# Mutations in a minibinder against Holliday junction resolvase

Target, Holliday junction resolvase: MKEPKSYRCKPKRPNPFAEGKDTSKTRHGLKSEKRVADKLGARLTIGSGAKDGQKSDATLNTDHYNFRIECKATKNASFSLKHDILEKIRREALDTGRTPVLTISFTNELGEAKQGGDYAVIPMWLFNEVFCDVT

Starting minibinder: QRYVPVFIPFPNGSVLPHSMPEEPSPRQLDAILDRLERAERFAARGLPVGEAPEELTPEQIQRGRDMMARLRALRAAQ

Backbone model:
Amino acid sequence: MKEPKSYRCKPKRPNPFAEGKDTSKTRHGLKSEKRVADKLGARLTIGSGAKDGQKSDATLNTDHYNFRIECKATKNASFSLKHDILEKIRREALDTGRTPVLTISFTNELGEAKQGGDYAVIPMWLFNEVFCDVT
Amino acid sequence: QRYVPVFIPFPNGSVLPHSMPEEPSPRQLDAILDRLERAERFAARGLPVGEAPEELTPEQIQRGRDMMARLRALRAAQ
């Protein structure tokens, strides 16, 4: 009874491919993405195999604008933003007539946003159109 | 509700992208008109308005022209 109970063949051993490690990275990103989508009121559709290049799609349709939103999160103190990433986001948004938005969330280890840790990157023309006066 | 991409052309060559409902409500049309009027003021001052894909198909170009004509007609009726 002591040695090979119902768990005999499966001791409490660390699995180097433990679902937690790869799954927690994917879950961290998905958790942050869902939180941000909910915060924006965006519809989130998560494609199968998101880790394998299947893309989640966060969209927000307002009366004036239709957005495609790419959500990125990091536990690190910094985020590397490459222009190629912005070009890709822009192209994917324009394919459906949408305006591109990239969100960057700085999170704690639990995937929760740090205070003031959510940012939106938008095209400059959009910033001008919404916030600048033209008479 | 289904949406169709439209690329509304401006005389200065700028393009205003919009994901248009296939059967837009009067409220949705009014909102697009409001956005269009604001974008026209930016374009008149030579400021950027929107962005377009590198290439537009003939169908996309024609759909944008038809939408612009529809919106102008709607504005004129107000």

All structures described here, and all gains, losses and neutral effects, are computational estimates rather than measurements.

## Trial 1: p.Pro53Phe

Binder Pro53, in a loop, rests against target Leu94. Placed in the starting design, the first parent, p.Pro53Phe shifts predicted binding unfavorably. Phenylalanine still reaches Leu94, while contact with target Trp125 passes from binder Pro48 to Leu16. The loop may depend on proline's rigidity. The parent stays.

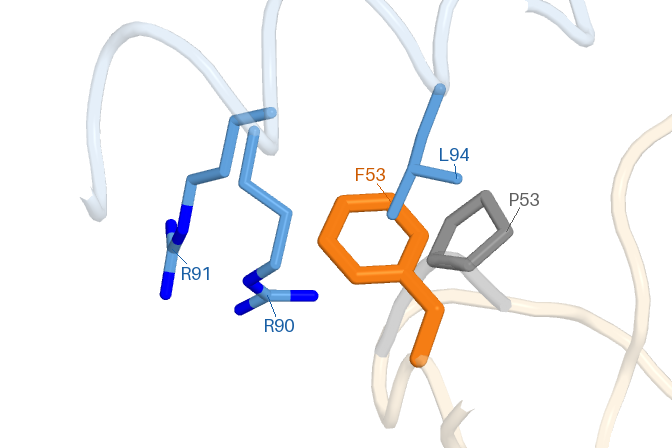
p.Pro53Phe near target Arg90, Arg91 and Leu94, with the old side chain gray, the new one orange and target residues blue. Only one of the repeated predictions is pictured each time, with dashes for its possible hydrogen bonds; the description keeps to bonds found in a majority of the models.

## Trial 2: p.Arg41Phe

Arg41, in the binder's first helix, only grazes target Val134. From what the model says, p.Arg41Phe likely diminishes binding greatly. No reliable bound arrangement emerges, a result that so faint an original contact does not explain. The mutation is dropped.

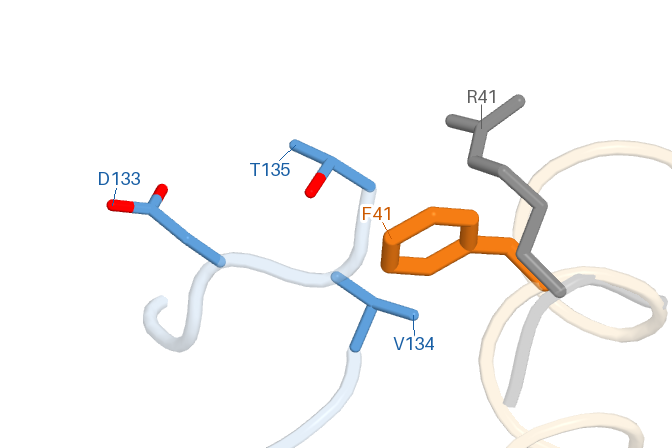
p.Arg41Phe overlaid on the parent's pose, near target Asp133, Val134 and Thr135.

## Trial 3: p.Phe7Tyr

Phe7, in the binder's first strand, lies against target Gly97. The modelled complex bearing p.Phe7Tyr is likely looser than the parent's. Tyrosine adds hydrogen bonds to the target backbone at Leu94 and Asp95, and touches Leu94 and Gly97. However, binder Ser19 loses its bond to the backbone of target Thr96, and binder Asp34 stops packing against target His64. Accommodating the hydroxyl may displace other parts of the interface, and Phe7 is kept.

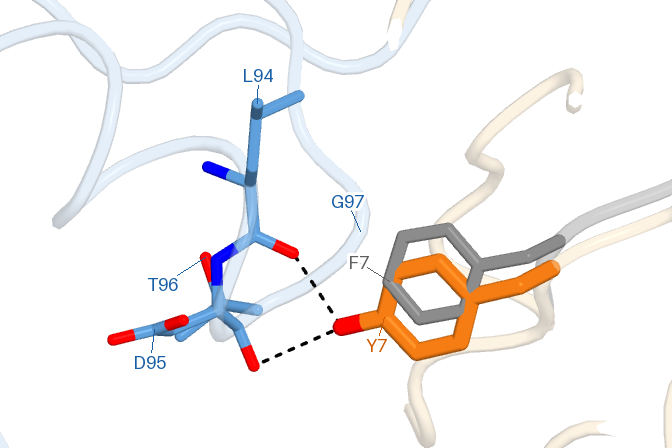
p.Phe7Tyr beside target Leu94, Asp95, Thr96 and Gly97.

## Trial 4: p.Glu51Arg

Binder loop residue Glu51 contacts target Arg90 and Leu94. In the parent, p.Glu51Arg shifts predicted binding favorably. Arginine forms a salt bridge with target Glu87 and lies against Arg90, to which its backbone hydrogen-bonds. Binder Tyr3 and Ser19 also gain contacts with target Asn66, and Ser19 with Arg98. Together these gains plausibly outweigh the positive charge placed close to Arg90. This variant becomes the parent.

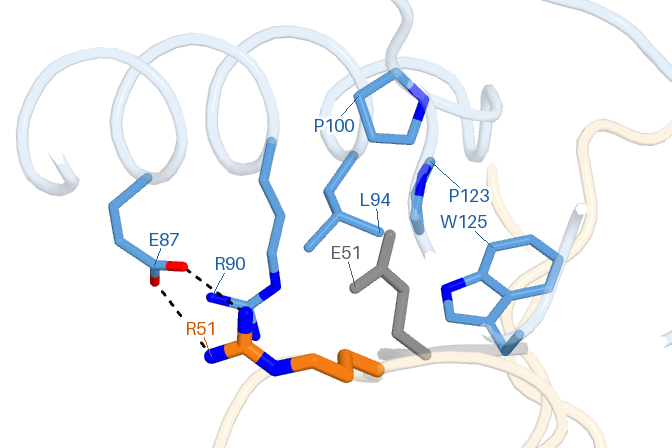
p.Glu51Arg with target Glu87, Arg90, Leu94, Pro100, Pro123 and Trp125.

## Trial 5: p.Pro17Asn

Pro17, in the binder's second strand, sits against target Leu94. The model suggests that p.Pro17Asn greatly diminishes binding, and it cannot place the variant with confidence. In this parent, giving up a rigid, nonpolar ring may unsettle the strand. The mutation is not retained.

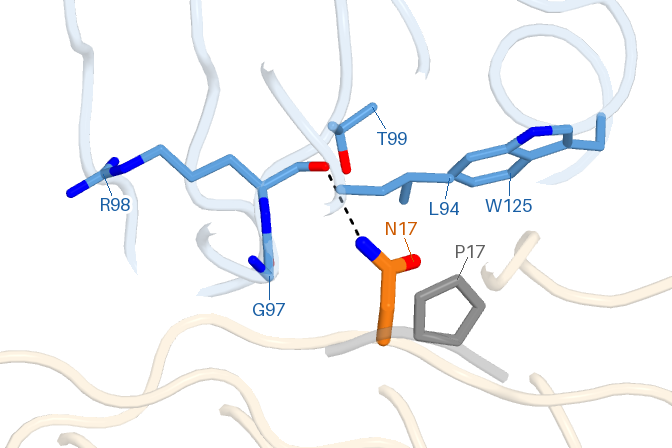
p.Pro17Asn near target Leu94, Gly97, Arg98, Thr99 and Trp125.

## Trial 6: p.Pro48Gln

Binder Pro48, in a loop, leans on target Trp125. With p.Pro48Gln, the predicted complex is likely about as tight as the parent's. Glutamine keeps the Trp125 contact, which binder Leu16 now shares. Binder His18 gains a backbone hydrogen bond with target Gly97, while binder Arg51 loses its own to target Arg90. These changes may roughly cancel, and the parent stands.

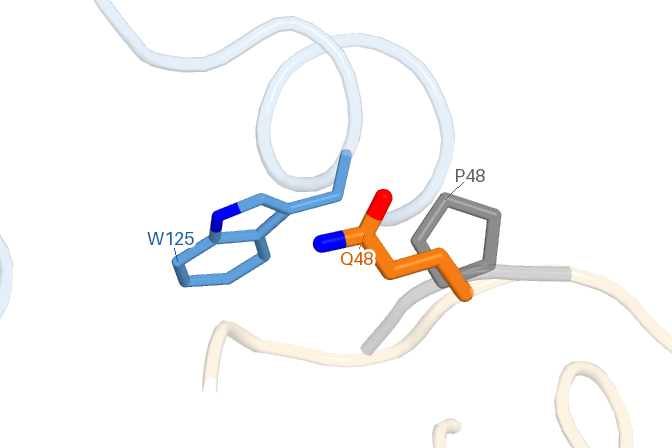
p.Pro48Gln and target Trp125.

## Trial 7: p.Arg35Met

Arg35, in the binder's first helix, packs against target His64 and Tyr65 and forms a salt bridge with Glu129. Introducing p.Arg35Met shifts predicted binding sharply for the worse. No dependable complex is modelled. Methionine offers a long chain for packing but no charge or hydrogen-bond donor, so arginine's polar tip probably matters. Arg35 stays.

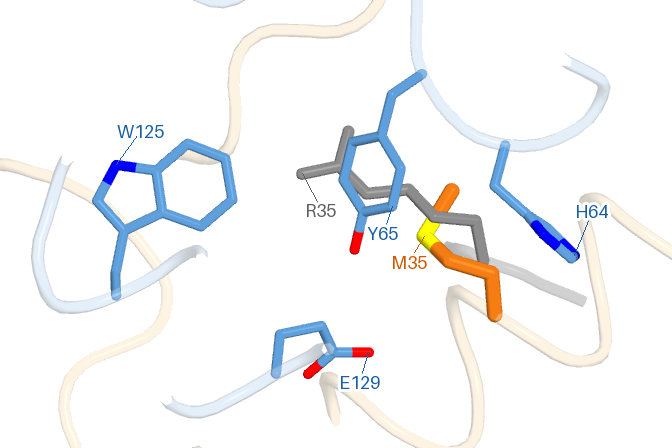
p.Arg35Met near target His64, Tyr65, Trp125 and Glu129.

## Trial 8: p.Phe42Asn

Phe42, further along that helix, covers target Asn128, Glu129 and Val134. According to the model, p.Phe42Asn likely has little effect on binding. Asparagine only brushes Asn128 and Glu129. Binder Arg38 gains packing on target Glu129 but loses its bond to the Cys132 backbone, and binder Arg41 leaves target Val134. The aromatic ring apparently contributes little on this largely polar patch. The parent is unchanged.

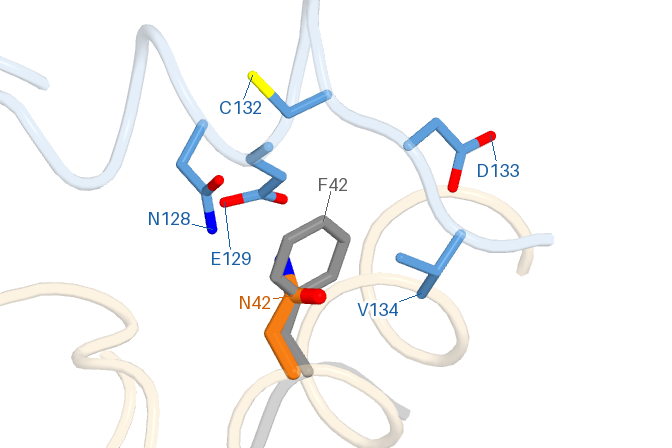
p.Phe42Asn with target Asn128, Glu129, Cys132, Asp133 and Val134.

## Trial 9: p.Ala31Ile, p.Arg38Glu and p.Arg41Ile

All three mutations fall in the binder's first helix. Ala31 fits against target Asp63 and His64, Arg38 hydrogen-bonds to the target backbone at Glu129 and Cys132, and both Arg38 and Arg41 touch target Val134. The predicted complex with these mutations is likely far looser than the parent's. Its geometry is unresolved. Crowding at position 31 or an acid facing backbone carbonyls at position 38 could contribute, but the effects cannot be separated. None is kept.

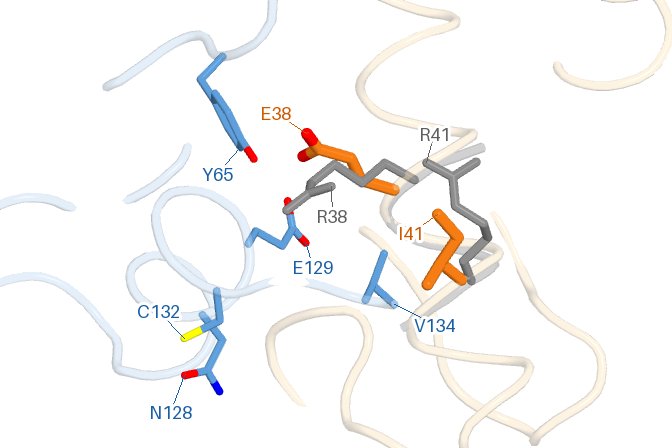
p.Arg38Glu and p.Arg41Ile overlaid on the parent's pose, near target Tyr65, Asn128, Glu129, Cys132 and Val134.

## Trial 10: p.Pro53Val

Binder Pro53 still rests on target Leu94. Placed in the parent, p.Pro53Val is expected to shift binding very unfavorably. The model finds no convincing placement. Since phenylalanine also fares worse here, a nonpolar side chain alone seems insufficient, and proline's constraint on the loop is the likelier requirement. Pro53 remains.

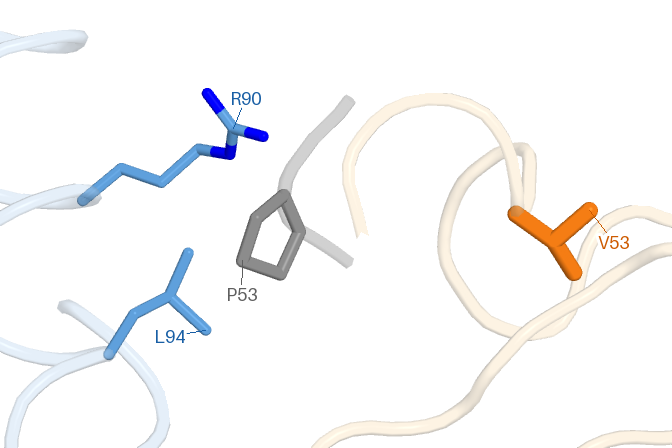
p.Pro53Val overlaid on the parent's pose, near target Arg90 and Leu94.

## Trial 11: p.Asp34Glu

Asp34, in the binder's first helix, both packs against and hydrogen-bonds to target His64. The model indicates that p.Asp34Glu likely diminishes binding. Glutamate keeps the bond but not the packing. Binder Pro5 also loses contact with target Asp95, and binder Ser19 its bond to target Asn66. The extra methylene may hold the partners slightly out of position. The mutation is discarded.

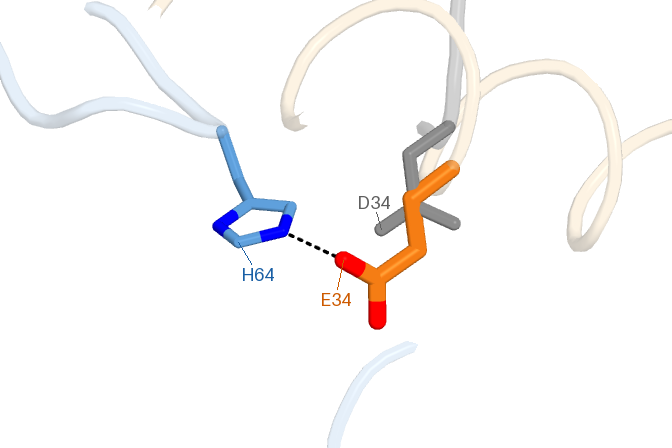
p.Asp34Glu and target His64.

## Trial 12: p.Arg27His, p.Ala31Gln and p.Arg38Leu

In the same binder helix, Arg27 forms a salt bridge with target Asp63, and Ala31 touches target Asp63 and His64. Arg38 bonds to the target backbone at Glu129 and Cys132 and contacts Val134. The complex bearing all three mutations is predicted to be much looser than the parent's. No trustworthy structure results. As in trial 9, Ala31 is enlarged and Arg38 removed, which casts suspicion on both changes without isolating either; losing the Asp63 salt bridge may also count. The parent stays.

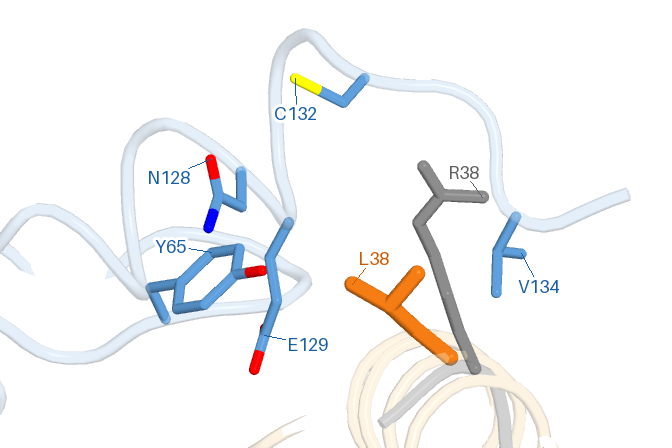
p.Arg38Leu overlaid on the parent's pose, near target Tyr65, Asn128, Glu129, Cys132 and Val134.

## Trial 13: p.Phe42Arg

Binder Phe42 lies over target Asn128, Glu129 and Val134. In the parent, p.Phe42Arg moves predicted binding in a favorable direction. Arginine hydrogen-bonds to Asn128 and forms salt bridges with target Glu129 and Asp133. Binder Arg45 now pairs with Asp133 too, binder Arg38 trades the Cys132 backbone for that of Asp133, and binder Arg41 leaves Val134. A long, positive side chain likely suits this acidic patch in a way that neither phenylalanine nor short, neutral asparagine can. This variant is the new parent.

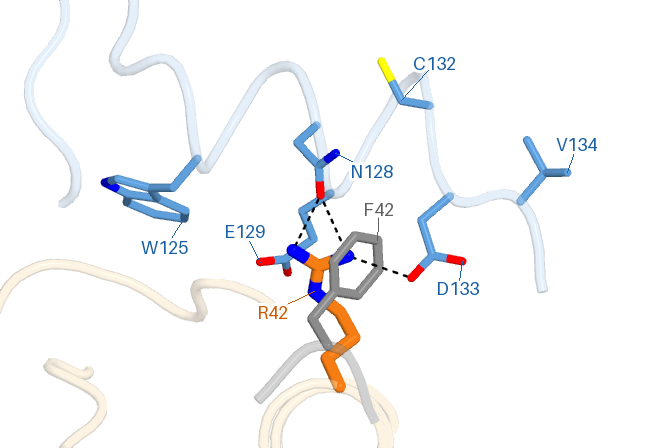
p.Phe42Arg with target Trp125, Asn128, Glu129, Cys132, Asp133 and Val134.

## Trial 14: p.Pro48Gln

Binder Pro48 contacts target Trp125 in the new parent as well. From what the model says, p.Pro48Gln here likely diminishes binding greatly. Glutamine makes no lasting contact with the target, and binder Arg51 again loses its backbone bond to target Arg90. Unlike in trial 6, nothing appears to compensate, which may explain the different outcome. The mutation is set aside.

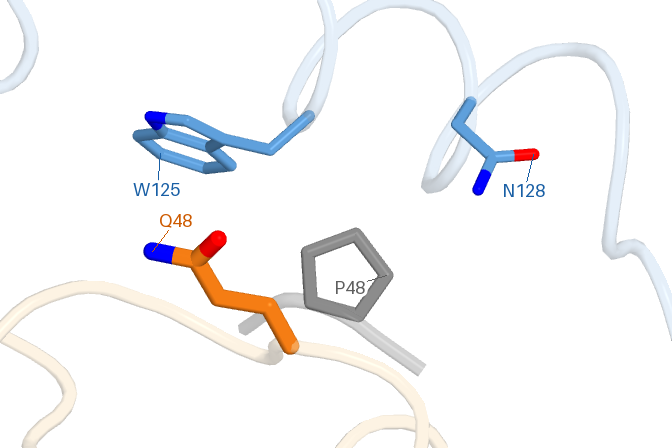
p.Pro48Gln near target Trp125 and Asn128.

## Trial 15: p.Phe7Leu

In this parent, binder Phe7 makes only glancing contact with target Leu94. The modelled complex with p.Phe7Leu is likely far looser than the parent's. The binder's position becomes uncertain. The slight original contact does not account for this, though the ring might support the binder's own strands. Phe7 stays.

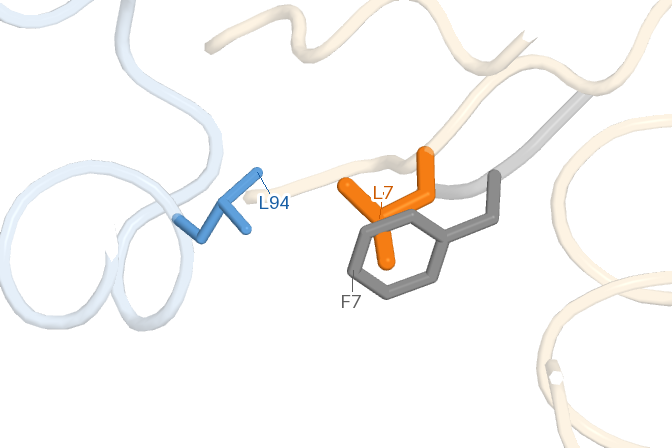
p.Phe7Leu and target Leu94.

## Trial 16: p.Pro17Asn

Binder Pro17 still packs against target Leu94. Placed in the current parent, p.Pro17Asn shifts predicted binding very unfavorably. Asparagine keeps the Leu94 contact and hydrogen-bonds to target Thr99 and the backbone of Gly97 and Arg98. Binder Phe7 settles onto Leu94 and Gly97. Binder Tyr3 trades packing on target Asn61 and Asn66 for a bond to Asn61, and binder Ser19 leaves Arg98. These contacts do not readily explain so large a drop. The parent is retained.

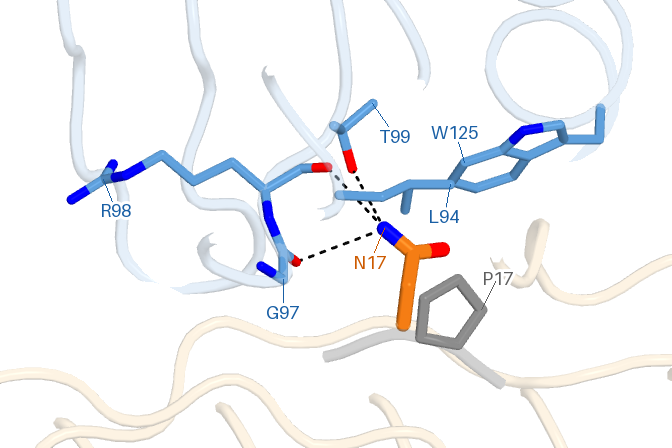
p.Pro17Asn with target Leu94, Gly97, Arg98, Thr99 and Trp125.

## Trial 17: p.Pro17Asn, p.Pro48Gln and p.Arg51Glu

Binder Pro17 touches target Leu94, and binder Pro48 touches target Trp125. Binder Arg51, which here reverts to the starting glutamate, pairs with target Glu87 while lying close to the like-charged Arg90. The model suggests that the three mutations together likely enhance binding.

Asn17 makes the same contacts as in trial 16, and Gln48 rests on Trp125. Glu51 forms a salt bridge with Arg90, hydrogen-bonds to Trp125 and packs against target Leu94, Pro123 and Trp125. Binder Phe7 and His18 gain packing, while Tyr3 and Pro5 lose some.

Both proline mutations are strongly unfavorable alone in this parent, so the changes appear interdependent. A loop freed of Pro48 might let Glu51 settle between Arg90 and Trp125, but no single mutation can be credited. All three are carried forward.

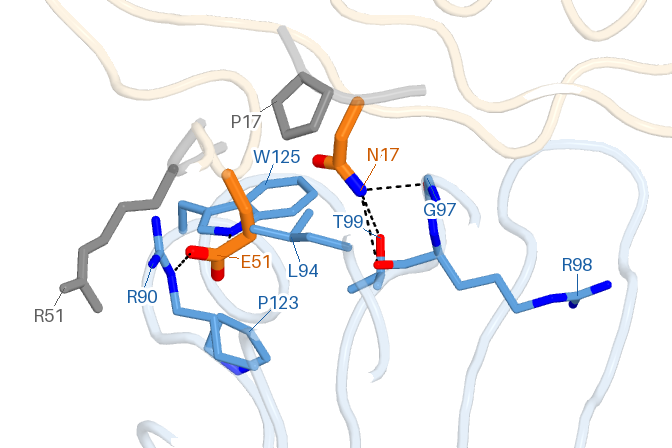
p.Arg51Glu and p.Pro17Asn with target Arg90, Leu94, Gly97, Arg98, Thr99, Pro123 and Trp125.

## The best design

The trial 17 variant is the best overall. It differs from the start by p.Pro17Asn, p.Phe42Arg and p.Pro48Gln, is predicted to bind far better, and has a confidently modelled interface.

Final sequence: QRYVPVFIPFPNGSVLNHSMPEEPSPRQLDAILDRLERAERRAARGLQVGEAPEELTPEQIQRGRDMMARLRALRAAQ

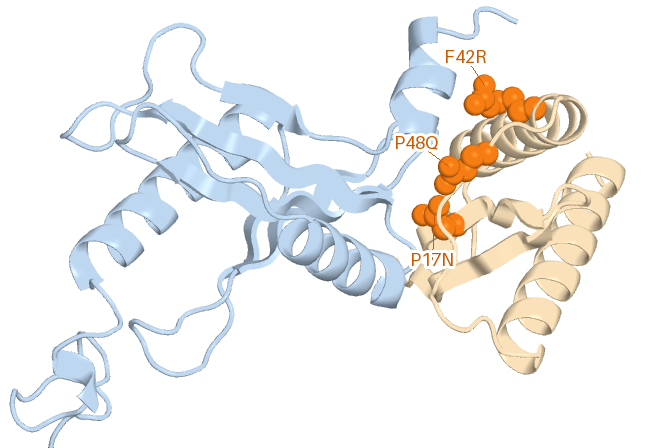
The final complex, with the target pale blue, the binder pale orange and side chains that differ from the start as orange spheres.

## What the target wants from a binder

Along the target's Asp63–Tyr65 and Asn128–Asp133 stretches, the predictions favor a helix rich in arginine. Binder Arg27 pairs with target Asp63, Arg35 lies against His64 and Tyr65, Arg38 bonds to backbone, and Arg42 and Arg45 engage the acidic Glu129 and Asp133 patch. Beside target His64, the short Asp34 is preferred, and a small residue at binder position 31 looks prudent, though it is never varied alone.

At target Leu94–Thr99, the favored binder pairs backbone with Gly97 through His18 and Ser19, with Phe7 and Pro53 retained nearby. Near target Arg90, either charge can serve at binder position 51: arginine reaches Glu87, while glutamate engages Arg90 and Trp125. The predictions favor Asn17 and Gln48 only as a set with Glu51.

They argue against replacing Phe7 or Pro53, lengthening Asp34, putting nonpolar residues in place of Arg35 or Arg41, and introducing Asn17 or Gln48 singly. New hydrogen bonds do not by themselves ensure better predicted binding, so each mutation needs judging in the sequence that will carry it.